# Tuning a minibinder against a cyanobacterial DUF393 protein

Target, a DUF393 domain-containing protein from Cyanobacteriota: MTYLVIYDGNCNLCTNLVRLLEQLDRGRLFEYAPMQAQEVLSRYGITPQGCELGMILLDPAAPERRWQGSSAAEEIARLLPGGELFVKAYRALPGLKPTGDRFYEQIRDRRYEWFGRRADTYQSQYPTSKS

Starting minibinder, 87 residues: RRRRRRRRRRRRRRIERARALRDALDILRDFARQTYDNAREKLRRLRERDDDDDEDDDEARRFLAALALQTIIMFAVLIFIFIITFQ

Structure prediction before any mutation:
């Protein structure tokens, strides 16, 4: 079973985080598509405006199972080797998750301002499977 | 034959781990360069526009924030990679 990560391919921060995830996972659990690929958004009923709320993680076999923003980041971390323990601790410690959610939102809203923009949309080494 | 195949698999895995670490460091270097280039572009715009002081102060705050966040993100990612690679 593989999950689809939908990322902002024109954002330097988002692109480099995806590149790091690609190195860690190497296509085992995750495949990727940029939010700039309109055909992918249409396939899953996602609007471009909806993509501005954060990175999306979904299961292509059951697309109603999806996470966005801070929740998607947590689920991705949980699925990585050893990540379930770290995510359990993160969620269990008081104040940590609410602080992390605020931190994610601050970075999301200022990602272009703080880290710059790409002219070309980053294309993943592990693109989503065709439907 | 079986012992020889096990040694080749172990050596291959060590090479793959070393390459993964190098690739991750290359990605972090690219990210640092991109953030630096973004900061340089914002400074260039400030010099060209000759804008009022309020805009200049805002650009300086944004530049410092980007550098601080980049440093934090780089350390967090390095720690995460360290934990996964050396488990």
């Amino acid at each position: 079973m593989t999950y689809l990560v939908i990322y902002d391919g024109n954002c330097n921060l988002c692109t480099n985080l995806v590149r790091l995830l690609e190195q860690l996972d190497r296509g085992r659990l995750f495949e990727y598509a940029p939010m700039q690929a309109q055909e992918v958004l249409s396939r899953y009923g996602i609007t471009p405006q909806g993509c501005e709320l954060g990175m999306i993680l979904l299961d292509p076999a059951a697309p109603e199972r999806r996470w966005q923003g801070s929740s998607a980041a947590e689920e991705i971390a949980r699925l990585l080797p050893g990540g379930e323990l770290f995510v359990k601790a993160y969620r269990a410690l008081p104040g940590l998750k609410p602080t992390g959610d605020r931190f994610y939102e601050q970075i999301r809203d200022r990602r272009y301002e703080w880290f710059g923009r790409r002219a070309d949309t980053y294309q993943s080494q592990y693109p989503t499977s065709k439907s | 034959r079986r012992r020889r195949r096990r040694r080749r698999r172990r050596r291959r895995r060590r090479i793959e781990r070393a390459r993964a670490l190098r690739d991750a460091l290359d990605i972090l270097r690219d990210f640092a360069r991109q953030t630096y280039d973004n900061a340089r572009e914002k400074l260039r715009r400030l010099r060209e526009r000759d804008d009022d002081d309020d805009e200049d102060d805002d650009e300086a705050r944004r530049f410092l924030a980007a550098l601080a966040l980049q440093t934090i993100i780089m350390f967090a990612v390095l720690i995460f990679i360290f934990i996964i690679t050396f488990q």

The site was mostly helical. Binder helix 1 ran along target N12, N16, R19, L20 and Q23 and reached E113 and F115. Binder helix 2 covered a more hydrophobic strip that included target L24, L80, F103, W114 and F115.

All structures and binding changes came from a model's view of each variant's interface, not from measurement. Each candidate was made from, and compared with, the best design so far, called the parent.

## 1. I27V and V77G

The mutations I27V and V77G were computed to be unfavorable. In the parent, binder I27 rested against target N16, R19 and L20, while binder V77 met L20 from the other helix. The candidate could not be placed reliably, but both mutations removed hydrophobic bulk, and glycine may also have loosened helix 2.

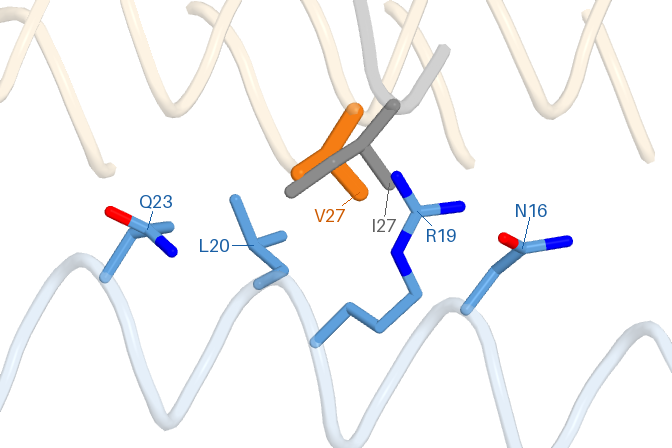
Binder I27V is shown with the old side chain in gray, the new one in orange, and target N16, R19, L20 and Q23 in blue. Here and below, any dashes link polar atoms that lie close in one sampled model; the description keeps to bonds found in a majority of the models.

## 2. Q34D and R62E

With Q34D and R62E, predicted affinity decreased. Binder Q34 had touched target N12 and hydrogen-bonded to N16, and binder R62 had formed a salt bridge with target E113. No dependable pose emerged. Aspartate may have been too short to keep the hydrogen bond, and the effect of the charge reversal could not be separated out.

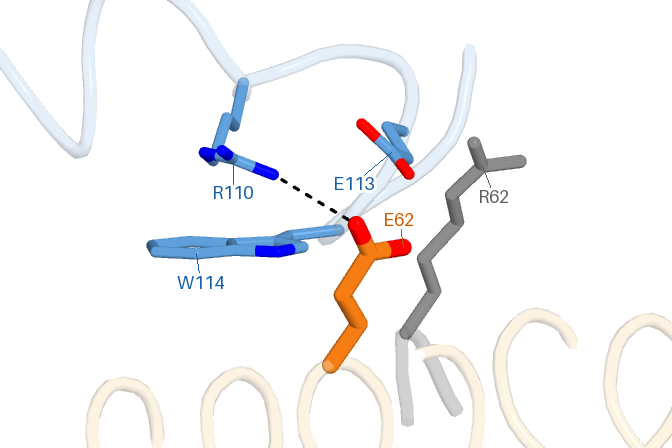
Binder R62E is shown near target R110, E113 and W114.

## 3. I27N and L69V

Pairing I27N with L69V was predicted to be strongly damaging. The new contacts were uncertain, but asparagine put a polar amide where isoleucine had covered target L20. Valine shortened binder residue 69, perhaps withdrawing it from the aromatic cluster of target F103, W114 and F115.

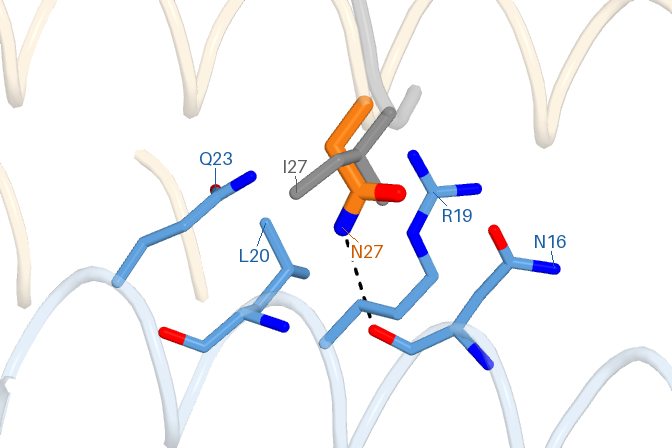
Binder I27N appears with target N16, R19, L20 and Q23.

## 4. D23P and I84E

D23P and I84E were expected to hurt binding. Binder D23 had leaned on target Q23, and binder I84 on target L24. With no trustworthy pose, the explanation rested on chemistry: proline tends to disrupt a helix, and glutamate makes a poor partner for leucine.

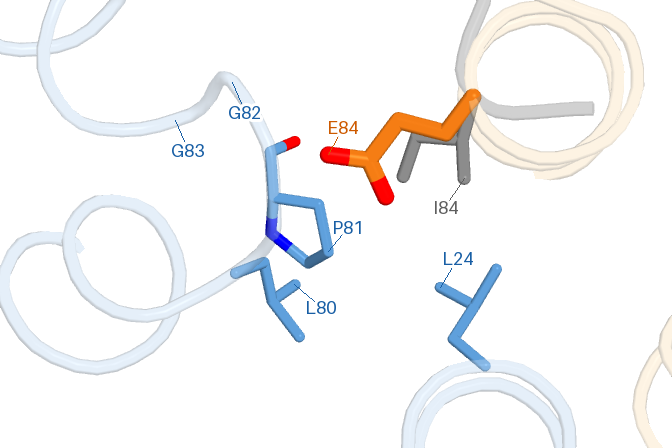
Binder I84E is laid onto the parent's pose near target L24, L80, P81 and G82.

## 5. D23S and Q34H

Predicted affinity decreased sharply with D23S and Q34H. The model did not settle on a binding arrangement. Serine offered less surface to target Q23, and histidine's rigid ring may have failed to reproduce glutamine's hydrogen bond to target N16.

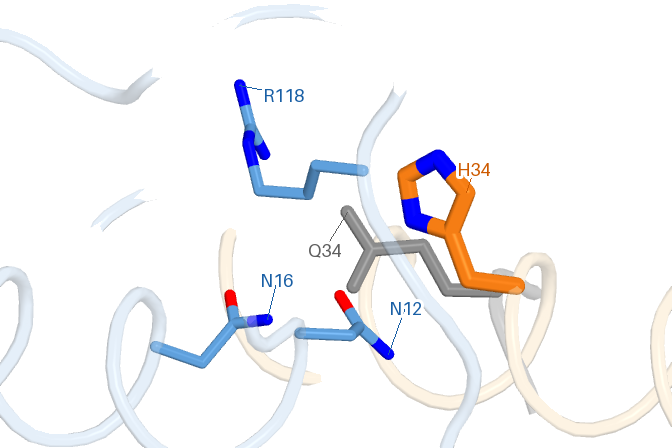
Binder Q34H is drawn with target N12, N16 and R118.

## 6. F31K and A65Y

F31K with A65Y was computed to be highly unfavorable. Binder F31 had nestled among target L13, N16 and F115, whereas binder A65 only grazed target W114. The new pose was unreliable, but lysine would have brought a charge into a largely nonpolar spot, and tyrosine might have crowded the tryptophan.

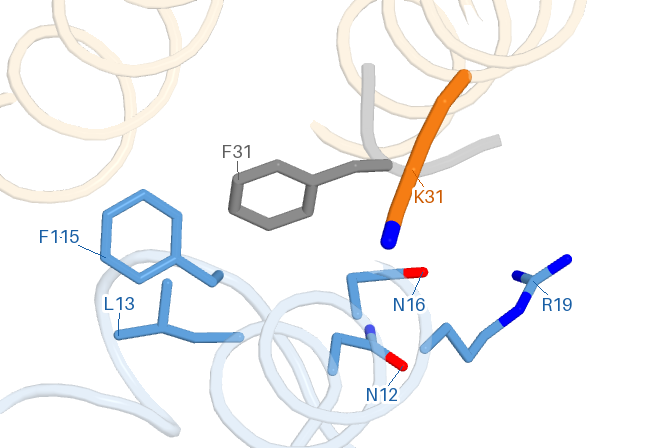
Binder F31K is overlaid on the parent's pose beside target L13, N16 and F115.

## 7. I27L and L69F

I27L and L69F were expected to reduce affinity greatly. Both side chains stayed hydrophobic, yet the candidate could not be positioned with confidence. Shape may have mattered: leucine branches differently from the isoleucine that lay against target L20, and phenylalanine may have been too bulky beside target F103 and W114.

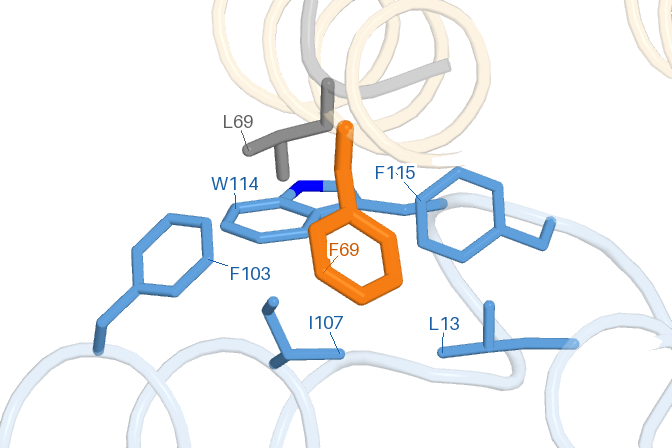
Binder L69F is placed on the parent's pose among target F103, I107, W114 and F115.

## 8. A20I and I27V

A20I and I27V were predicted to be tolerated, with no clear gain, so the parent stayed. Binder A20 had brushed target R26, and I20 also brushed target Q23 and L24. Binder V27 kept isoleucine's partners.

Elsewhere, gains and losses may have offset each other. Binder E16 gained a salt bridge to target R26, and binder L28 replaced V77 against target L20. Binder L69 and F80 lost contact with target F115 and L24, respectively.

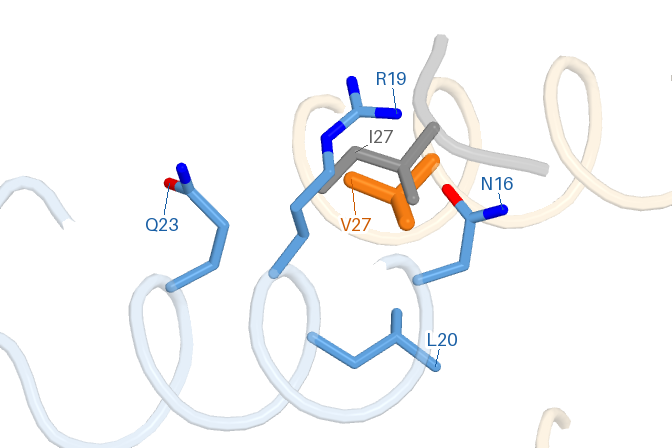
Binder I27V is shown beside target N16, R19, L20 and Q23.

## 9. R7G and L69I

R7G and L69I left predicted affinity about the same and were not adopted. Binder position 7 had no lasting contact with the target before or after. Binder I69 kept target F103 and W114 but exchanged F115 for I107, suggesting that isoleucine also fitted this cluster. Binder I81 and I84 picked up target L24 and P81, respectively.

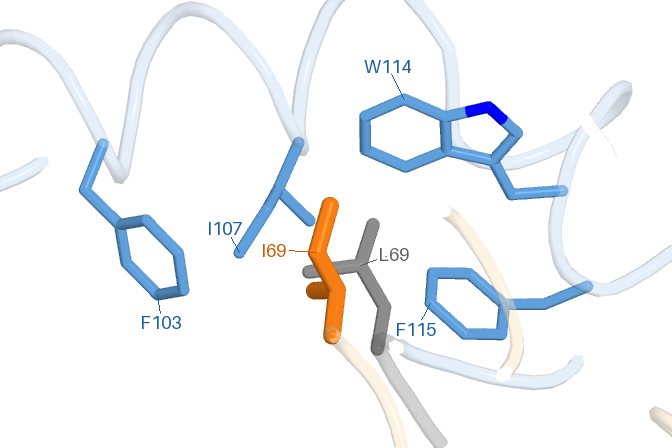
Binder L69I appears among target F103, I107, W114 and F115.

## 10. E16N and N38S

The combination of E16N and N38S was predicted to be severely damaging. Binder E16 had no consistent partner, but binder N38 had hydrogen-bonded to the backbone of target E113 and lain against F115 and G116. Serine may have been too short to reach that backbone, although no reliable pose was available to show it.

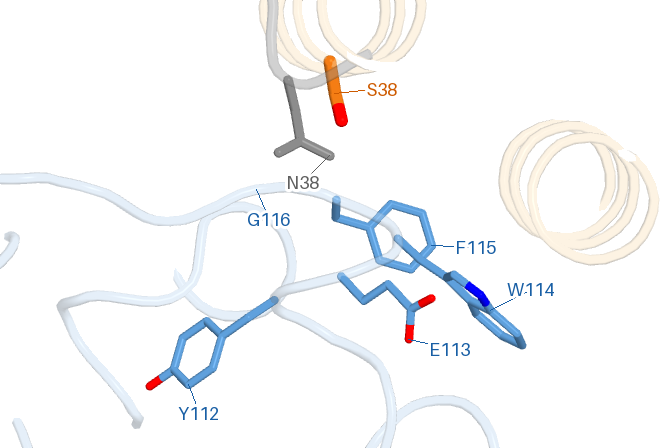
Binder N38S is drawn with target residues Y112 through G116.

## 11. F31V and Q70N

F31V and Q70N were expected to hurt binding substantially. Binder Q70 had only skimmed target F115, so the likelier cause was the loss of the binder's F31 ring from between target L13, N16 and F115. The mutations were not tried separately, and the new contacts remained uncertain.

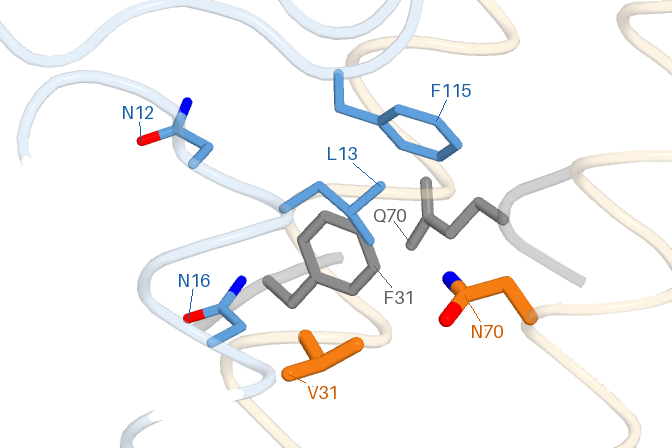
Binder F31V and Q70N are shown with target N12, L13, N16 and F115.

## 12. R2H and A20I

R2H and A20I were computed to be favorable, and both passed into the new parent. Binder position 2 had no persistent contact in either form. Binder I20 again extended alanine's light touch on target R26 to Q23 and L24, while binder I81 took over target L24 from binder F80 and I84. These shifts did not clearly explain the gain.

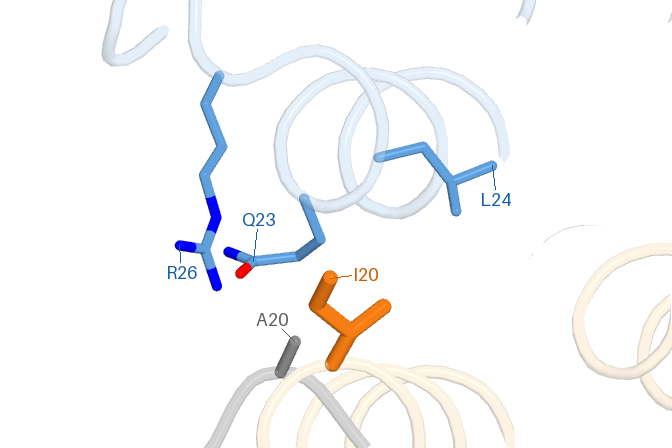
Binder A20I appears beside target Q23, L24 and R26.

## 13. I27V and N38E

After I27V and N38E, predicted affinity decreased steeply. In this parent, binder N38 hydrogen-bonded to the backbone of target E113 and W114, and a charged glutamate cannot donate such bonds as an amide can. The pose was uncertain, but suspicion fell mainly on N38E, since binder V27 had kept its contacts in candidate 8.

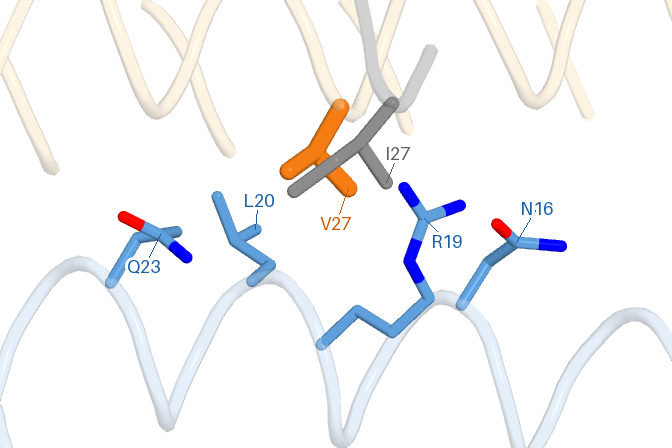
Binder I27V is drawn near target N16, R19, L20 and Q23.

## 14. A24R and I84L

A24R and I84L were expected to reduce affinity. Binder A24 had just reached target L20, whereas R24 lay against target Q23 and hydrogen-bonded to its backbone. Binder L84 kept a faint contact with target P81 and added one with G82, and binder K42 gained a salt bridge to target E113. The added contacts did not account for the decline.

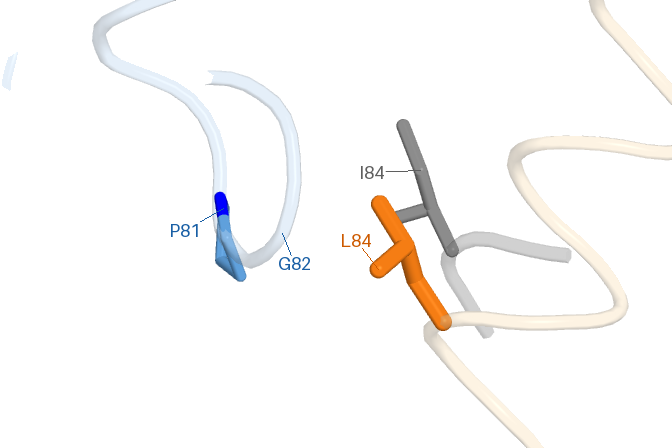
Binder I84L is shown next to target P81 and G82.

## 15. R62E and L69I

R62E with L69I was predicted to be advantageous, and both were carried forward. In this parent, binder R62 only brushed target E113 and W114, so it had no salt bridge to lose. Binder E62 hydrogen-bonded to W114 despite sitting near the negative E113, while a similar close approach between binder E59 and target E113 disappeared.

Binder L69 had met target I107 and W114, and I69 added F103 and F115. Binder I73, F80 and I84 also gained target I107, A77 and L24, respectively. Helix 2 may have seated more fully, though neither mutation could be credited alone.

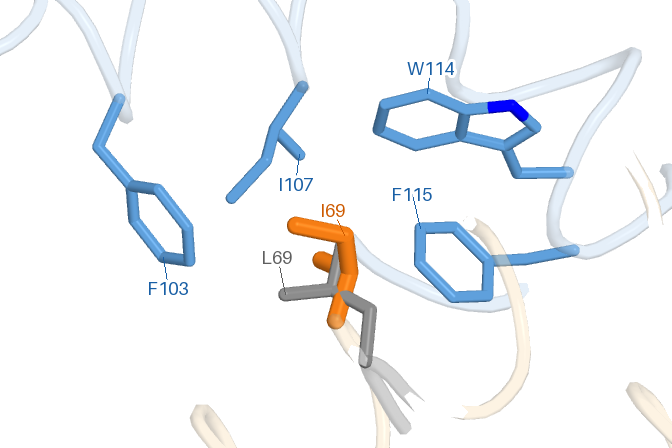
Binder L69I is drawn with target F103, I107, W114 and F115.

## 16. A65K and A66V

With A65K and A66V, predicted affinity increased, and both were kept. Both binder alanines had rested on target W114; V66 held that contact, while K65 touched it only lightly. Binder I73 gained target F103, and binder I69 lost target F115. Valine may have covered the tryptophan ring better, but its effect was not separated from lysine's.

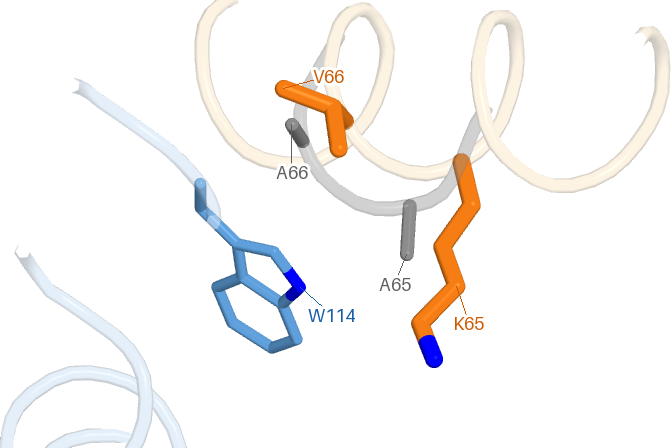
Binder A66V and A65K are shown with target W114.

## What the target wants from a binder

Candidate 16 was the best design overall, with predicted binding far better than the start's. It carried R2H, A20I, R62E, A65K, A66V and L69I.

Final sequence: RHRRRRRRRRRRRRIERARILRDALDILRDFARQTYDNAREKLRRLRERDDDDDEDDDEAREFLKVLAIQTIIMFAVLIFIFIITFQ

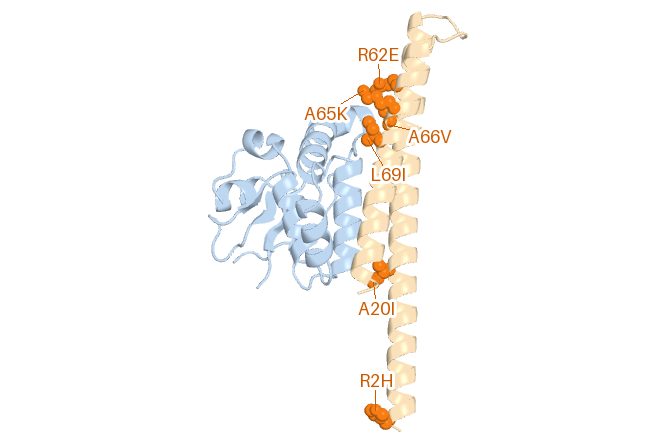
The final complex is shown with the target in pale blue, the binder in pale orange, and side chains that differ from the start as orange spheres.

On binder helix 1, the predictions favored keeping the original core: a β-branched hydrophobic residue at 27 against target L20, and an aromatic ring at 31 between target L13 and F115. Amides at binder 34 and 38 supplied hydrogen bonds to target N16 and the backbone of E113 and W114. Binder D30 and K42 formed salt bridges with target R19 and E113, though neither position was varied.

On binder helix 2, they favored medium-sized aliphatic side chains, with V66, I69 and I73 covering the patch formed by target F103, I107, W114 and F115. Binder V77, F80, I81 and I84 continued that nonpolar face across target L20, L24, L80 and F86. Charged residues were accommodated at binder 62 and 65, near the edge.

The predictions argued against replacing binder F31, Q34 or N38, making position 27 or 84 polar, shrinking or enlarging residue 69, and putting proline or glycine in the contacting stretches of helix. Because mutations always came in pairs, each of these cautions remained an inference.